Client: The target is a ChrR-like cupin domain-containing protein from Alphaproteobacteria, and the site is a patch of strands and adjoining loops. The binder is a nanobody, numbered sequentially along its chain.

Target sequence: MDLLNQDKHTWERYTGTSLGRTVDYSGTILGFHDDAHVDVLYRWAPNAYCHFHRHFAPASSIVLEGEFHVYDYVDGKEVGHRIRQVGDYSHTSGIEDHIEQGGPEGALVIFSLYAPDGVLTQRLDDDGSVMQTVTLDALKTKHTALL

Starting nanobody: EVQLVESGGGLVQAGGSLRLFCAASGFTIKGHLMAWLRQAPGKRREWVADILTSTYRNYADSVKDRFTISRDNAKNTVSLQMNSLKPEDTAIYFCARGDPDGALPKWRTESDFDYWGQGTQVTVSS

Modelled complex:
Amino acid sequence: MDLLNQDKHTWERYTGTSLGRTVDYSGTILGFHDDAHVDVLYRWAPNAYCHFHRHFAPASSIVLEGEFHVYDYVDGKEVGHRIRQVGDYSHTSGIEDHIEQGGPEGALVIFSLYAPDGVLTQRLDDDGSVMQTVTLDALKTKHTALL
Amino acid sequence: EVQLVESGGGLVQAGGSLRLFCAASGFTIKGHLMAWLRQAPGKRREWVADILTSTYRNYADSVKDRFTISRDNAKNTVSLQMNSLKPEDTAIYFCARGDPDGALPKWRTESDFDYWGQGTQVTVSS
């Protein structure tokens, strides 16, 4: 599968505002490998963000294009800012609140997610209240409908 | 059909322990918020604890550090370990499932749960 040929993928685009920042990113499901794993390709528009969210599923990720910014939050306060360049590999296994951003040329990032409890992430509003829980089963249902 | 069946209730002396179990059928608990609520005589149901993942659990202040909620996805069960029981813990305990959209209940009220068991009685004698 050619991950860098973005025209070969069907993208779902997400737009809006989160933490006072412009949300503009897109995702495509690459596949499921059992009842607990999913691979997803995400694309950020230049300088734009995803939604503020809580991550539950352990994830491995690789930056494929552009520059990828991760802003970490604890108790509603920004506590860290990481900049990830092309080729950067990362693995996380703890529950984390964060918002991510594409660099000046955007970002393309592959994620391999392990969700043994079926929960991937929760979208948060600006005060940290949960707006939506994203589950592995919901993604499977959406993916099957597109095939 | 979605069903939740509670067990493990009984009579116990103050300071004692009980473990409640909830067997789920008709759906897989994996990915769902699962909860315990309780209803004392003449009172409204109150939220006791919930669990979204094996490591993401929340408790009412009145039971923190005494109760532990757990889940077993392979057995499709939820449990509540209740330690240091007090007479005010006397109630019917209900297992409940959160909204199928996967959102955590913000207010943790009865309206945040779509399926309930019939309950199991816990009586704590002084």
């Amino acid at each position: 599968m050619d991950l860098l040929n973005q025209d070969k993928h069907t993208w779902e685009r997400y737009t809006g505002t989160s933490l006072g920042r412009t949300v503009d990113y897109s995702g495509t499901i690459l596949g499921f490998h059992d009842d607990a794993h999913v691979d997803v390709l995400y694309r950020w528009a230049p300088n734009a963000y995803c939604h503020f969210h809580r991550h539950f599923a352990p994830a491995s990720s690789i930056v494929l294009e552009g520059e990828f910014h991760v802003y970490d939050y604890v108790d509603g306060k920004e506590v860290g800012h990481r900049i990830r360049q092309v080729g950067d590999y990362s693995h996380t296994s703890g529950i984390e609140d964060h918002i991510e951003q594409g660099g000046p040329e955007g970002a393309l990032v592959i994620f391999s997610l392990y969700a043994p409890d079926g929960v991937l992430t929760q979208r948060l509003d600006d005060d940290g209240s949960v707006m939506q829980t994203v589950t592995l089963d919901a993604l499977k249902t959406k993916h099957t409908a597109l095939l | 059909e979605v069903q939740l069946v509670e067990s493990g209730g009984g009579l116990v002396q103050a300071g004692g322990s009980l473990r409640l179990f909830c067997a789920a059928s008709g759906f897989t608990i994996k990915g769902h918020l699962m909860a315990w609520l309780r209803q004392a005589p003449g009172k409204r149901r109150e939220w006791v604890a919930d669990i979204l993942t094996s490591t993401y659990r929340n408790y009412a202040d009145s039971v923190k550090d005494r109760f532990t909620i757990s889940r077993d996805n392979a057995k499709n069960t939820v449990s509540l370990q209740m330690n240091s029981l007090k007479p005010e813990d006397t109630a019917i305990y209900f297992c409940a499932r959160g909204d199928p959209d996967g959102a955590l209940p913000k207010w943790r009220t009865e309206s945040d749960f779509d399926y309930w068991g019939q309950g199991t009685q816990v009586t704590v004698s002084s």

Consultant: Every binding verdict comes from a predicted interface, so structures and outcomes alike are computed, not measured.

Client: In the binder's CDR2, Y56 hydrogen-bonds to target R54 and rests against target R54, F56 and I95. What does Y56V do?

Consultant: Predicted binding is weaker, and the variant cannot be placed reliably. Valine probably lacks the reach to cover that patch, and it has no hydroxyl.

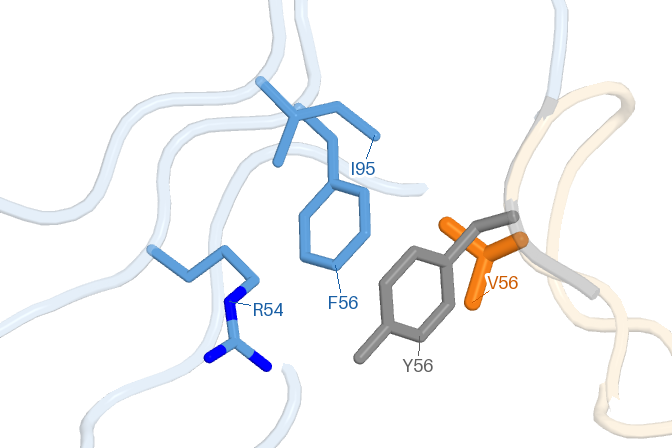
Y56V beside target R54, F56 and I95, with the old side chain gray, the new one orange and target residues blue. Each close-up shows one of several predicted models, with close polar atoms joined by dashes; the text goes by what most predictions agree on, which may be fewer bonds.

Client: What about S54P+A103P+P105R? S54 hydrogen-bonds to target D117. In CDR3, A103 grazes target M131 and T133, while P105 has no lasting contact.

Consultant: The calculation favors it, making it the best design so far. P54 packs against target D117, and binder P100 and L104 gain backbone hydrogen bonds with target T133 and V130. Binder positions 54, 73 and 102 lose their hydrogen bonds. The prolines may stiffen the loops and help CDR3 pair with the target strand, but no single edit can be credited.

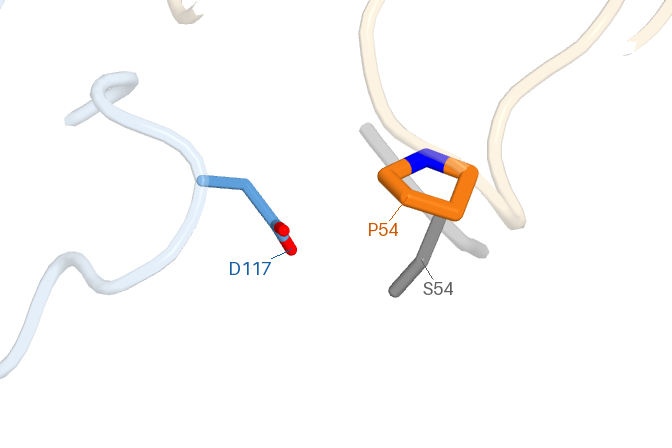
S54P next to target D117.

Client: On that background, how does D101E+G102K+L104V fare? D101 brushes target M131 and Q132, G102 brushes target V130 and M131, and L104 has both packing and a backbone bond with target V130.

Consultant: Predicted binding is stronger, so all three edits carry forward. E101 hydrogen-bonds to target Q132, K102 skims target M131, and V104 keeps the backbone bond without the packing. Binder P100 also settles against target T135, suggesting a better seated loop.

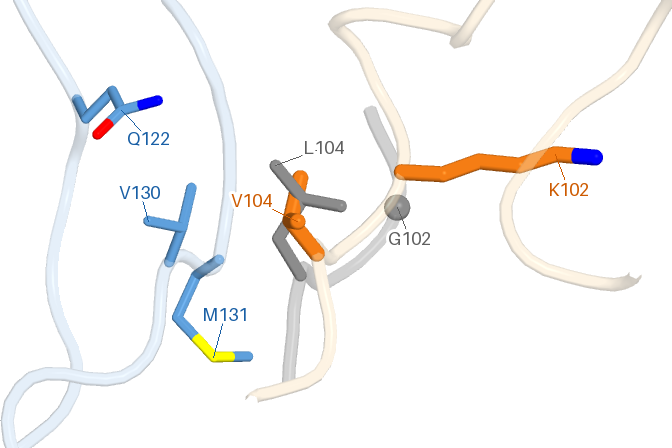
L104V and G102K with target Q122, V130 and M131.

Client: And G31T+P54L+P103E? G31, in CDR1, shares a backbone hydrogen bond with target D117. The prolines lie against target D117 and M131, respectively.

Consultant: This is a far poorer predicted binder, with no dependable pose. Threonine may crowd the target loop, or removing the prolines may loosen the binder's loops.

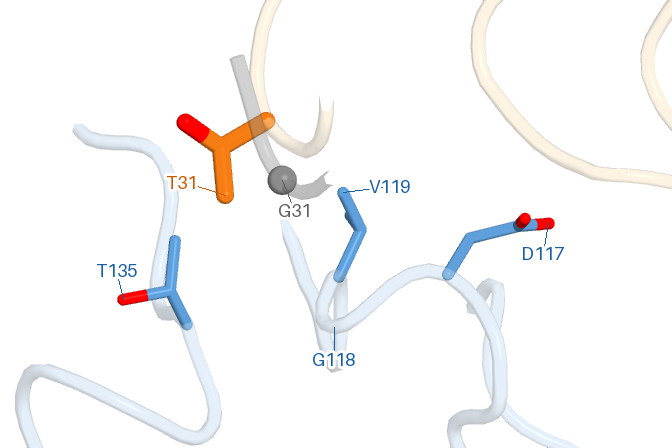
G31T near target D117, G118, V119 and T135.

Client: What of G98A+E101D+V104I, all in CDR3? G98 has no regular partner, E101 bonds to target Q132, and V104 pairs with the backbone of target V130.

Consultant: The set is predicted to be neutral and is not kept. A98 stays uninvolved and both bonds survive, though binder P100 loses its packing on target T135. Aspartate retains the carboxylate and isoleucine the branched shape, which may explain the tolerance.

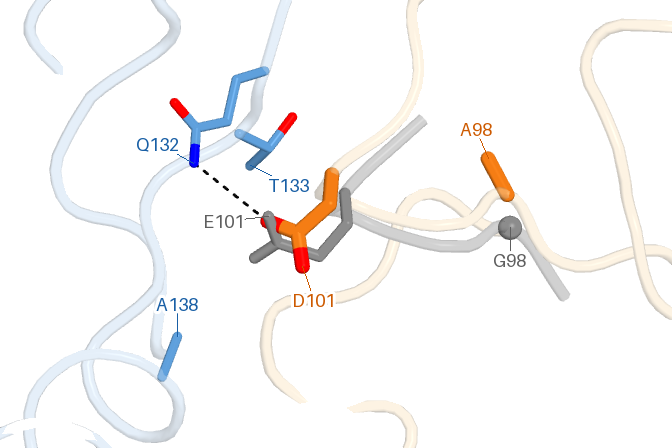
E101D and G98A with target Q132, T133 and A138.

Client: P54K+P100D+P103V replaces three prolines. P54 touches target D117, P103 touches target M131, and P100 contacts target T133 and T135. What happens?

Consultant: Predicted binding is much weaker. V103 still meets target M131, but K54 hardly reaches target D117, D100 disengages, and binder E101 loses its bond to target Q132. Disrupted strand pairing is a plausible cause, though the edits are not separated.

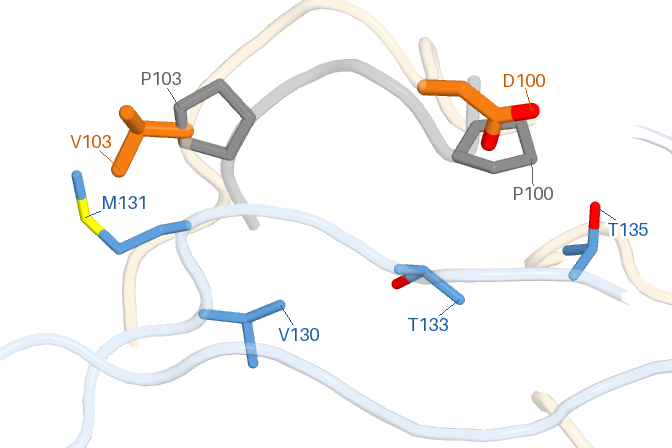
P103V and P100D along target V130, M131, T133 and T135.

Client: What does E101I do alone, replacing the side chain that bonds to target Q132?

Consultant: It is predicted to be strongly deleterious. I101 finds no stable contact, and binder P100 slips off target T135. Glutamate and aspartate can both accept a hydrogen bond from glutamine, whereas isoleucine cannot, which likely explains the difference.

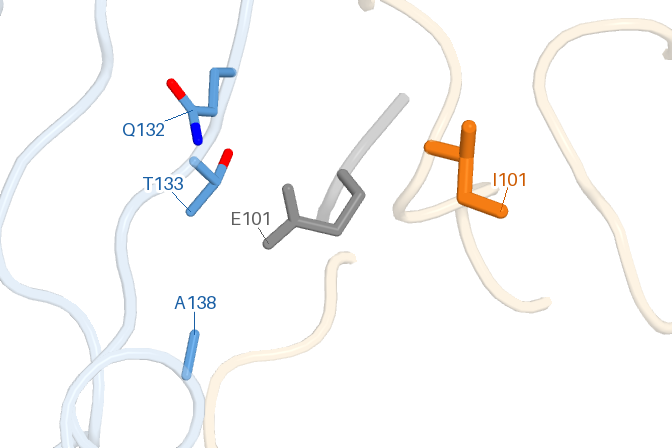
E101I with target Q132, T133 and A138.

Client: How about G31S+P54Y+P100S? G31 and P54 contact target D117, while P100 bonds to the backbone of target T133 and leans on target T133 and T135.

Consultant: The calculation heavily disfavors it. Both serines keep their backbone bonds, and S31 adds packing against target G118 and T135. However, S100 loses proline's packing and Y54 only grazes target D117. The prolines' fit and rigidity may matter beyond the hydrogen bonds.

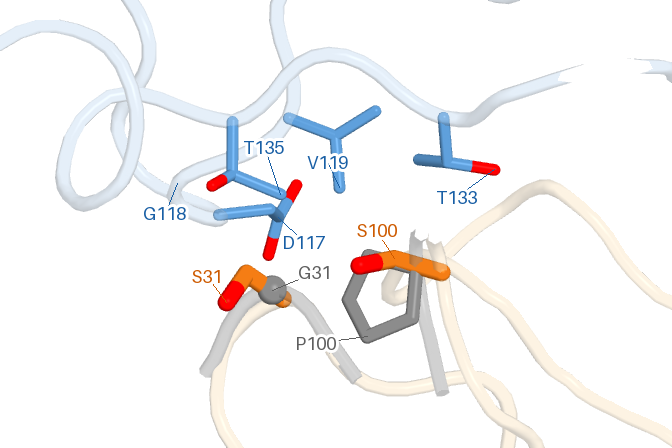
G31S and P100S with target D117, G118, V119, T133 and T135.

Client: And G31Q+Y56S+V104I? G31 and V104 make backbone bonds with target D117 and V130, and Y56 covers target R54, F56 and I95.

Consultant: Predicted binding falls sharply, and no trustworthy pose emerges. V104I also appears in the neutral variant, so suspicion falls on the lost aromatic ring or the added bulk at binder position 31.

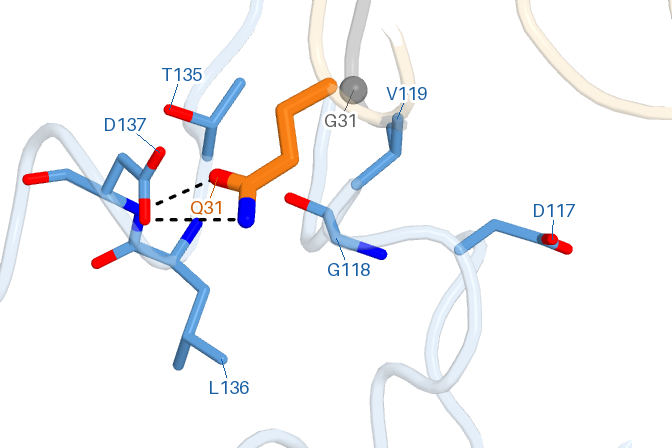
G31Q near target D117, G118, V119 and T135.

Client: What comes of T55I+Y56Q+V104Y? T55 has no persistent contact, Y56 sits on target R54, F56 and I95, and V104 pairs with target V130.

Consultant: It is a much poorer predicted binder, and its placement is uncertain. Glutamine can hydrogen-bond but probably cannot replace tyrosine's flat face. The other edits may contribute too.

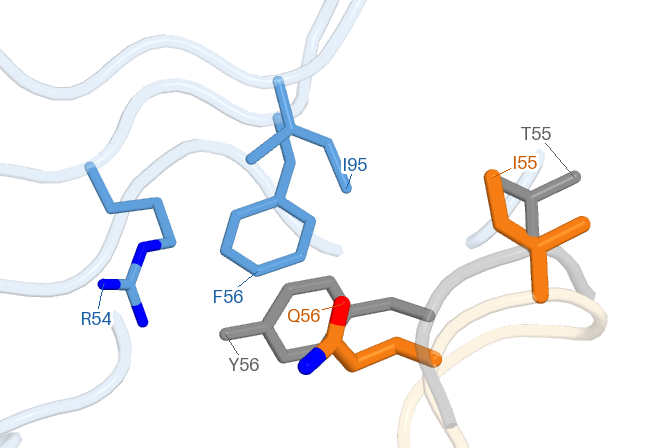
Y56Q and T55I beside target R54, F56 and I95.

Client: In CDR1, K30 lies against target D117 and G118. What about K30H?

Consultant: This edit is predicted to be deleterious. H30 keeps that packing and hydrogen-bonds to the backbone of target P116, D117 and G118, so the contacts do not explain the result.

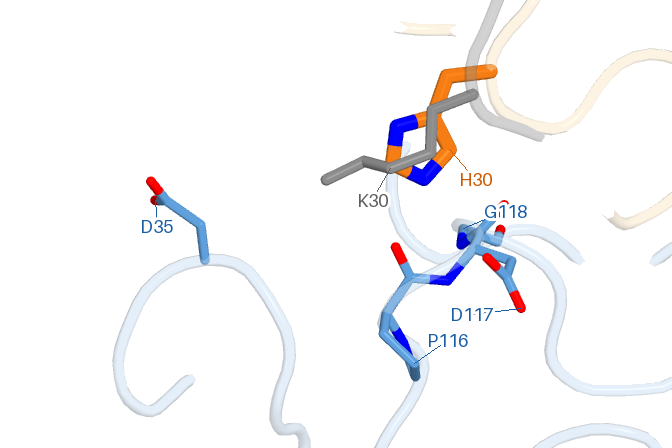
K30H with target D35, P116, D117 and G118.

Client: In CDR2, T53 rests on target D117 and V119. What about T53I?

Consultant: It is a better predicted binder and becomes the best design so far. I53 keeps both contacts and adds target F56, although binder G31 loses its backbone bond to target D117. Isoleucine retains threonine's branching while adding nonpolar surface, which probably suits the target's phenylalanine and valine.

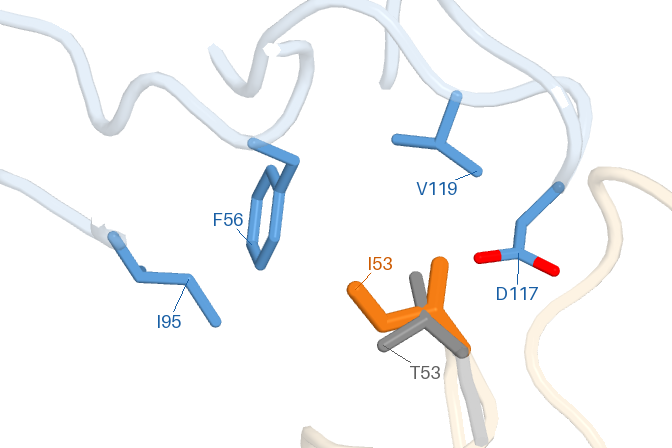
T53I among target F56, I95, D117 and V119.

Client: From there, how does I53L+Y56D+K102F do? I53 touches target F56, D117 and V119, Y56 covers target R54, F56 and I95, and K102 skims target M131.

Consultant: It is strongly disfavored by the calculation, with no reliable pose. Every variant replacing binder Y56 loses a clear placement, so Y56D is the likeliest cause, and the other two edits cannot be judged separately.

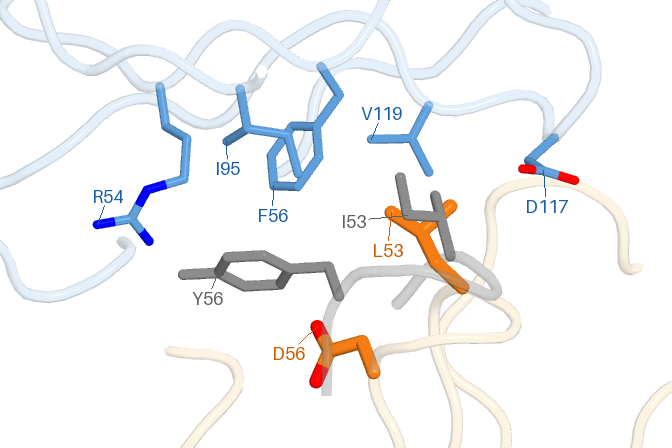
I53L and Y56D with target R54, F56, I95, D117 and V119.

Client: And N58K+K106V+S111D? N58 in CDR2 and S111 in CDR3 lack steady partners, while K106 has a backbone hydrogen bond to target S129.

Consultant: Predicted binding is essentially unchanged, and the best design so far stands. V106 packs against target S129 instead of bonding to it, perhaps an even trade. K58 and D111 remain unengaged.

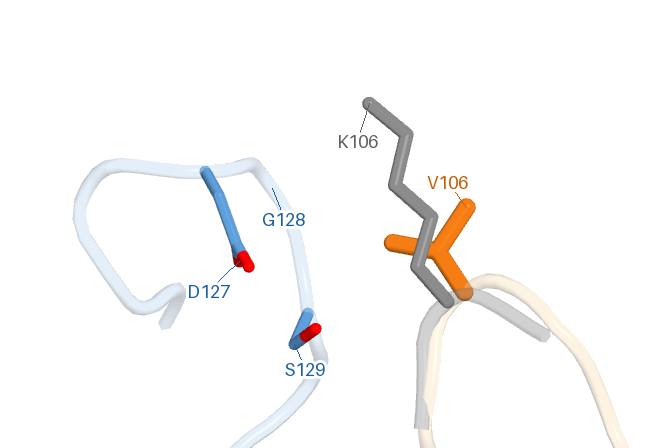
K106V near target D127, G128 and S129.

Client: What does G31A+L52V+T55R do? G31 now lightly touches target D117 through V119, T133 and T135. In CDR2, L52 packs against target F56, V119 and Q122, and T55 grazes target I95.

Consultant: Predicted binding is weaker, despite new contacts. A31 meets target G118 and T135, while R55 lies on target I95 and bonds to the backbone of target S93. But V52 no longer reaches target Q122, and binder K30 loses target G118. The shorter valine or crowding by alanine may outweigh the gains.

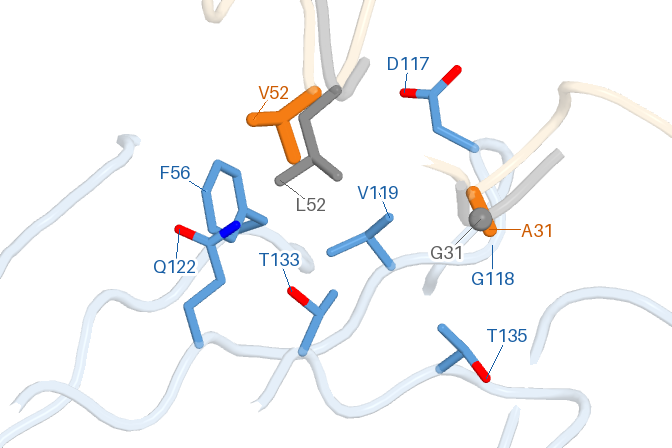
L52V and G31A with target F56, G118, V119, Q122 and T135.

Client: Which design is best overall?

Consultant: The one carrying T53I+S54P+D101E+G102K+A103P+L104V+P105R. Its predicted binding is far stronger than the starting nanobody's, and its interface is confidently modelled.

Final sequence: EVQLVESGGGLVQAGGSLRLFCAASGFTIKGHLMAWLRQAPGKRREWVADILIPTYRNYADSVKDRFTISRDNAKNTVSLQMNSLKPEDTAIYFCARGDPEKPVRKWRTESDFDYWGQGTQVTVSS

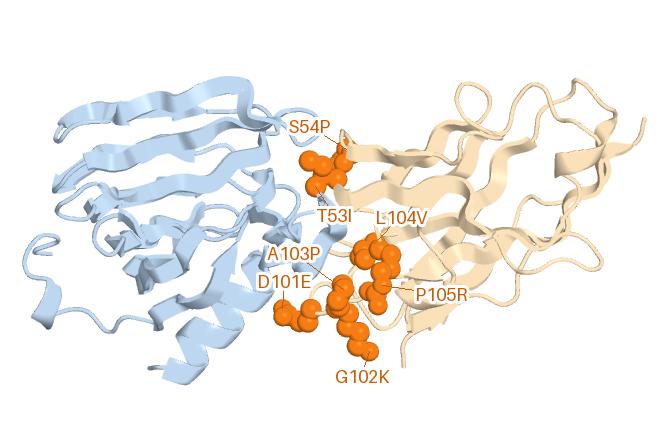
The final complex, with the target pale blue, the binder pale orange and side chains that differ from the start as orange spheres.

Client: What does this target want from a binder?

Consultant: The predictions favor a largely nonpolar CDR2, with L52 and I53 over target F56 and V119, P54 against target D117, and tyrosine at position 56 spanning target R54, F56 and I95.

They also favor a CDR3 running along the target strand. Binder P100, V104 and K106 make backbone bonds to target T133, V130 and S129, P103 rests on target M131, and an acidic side chain at binder position 101 meets target Q132. Single edits support the binder's I53, Y56 and E101, whereas the case for the prolines rests on combined edits.

The calculations argue against replacing binder Y56, or putting isoleucine at 101 or histidine at 30. Less certainly, they discourage enlarging binder G31, shortening L52, or giving up P54 and P100.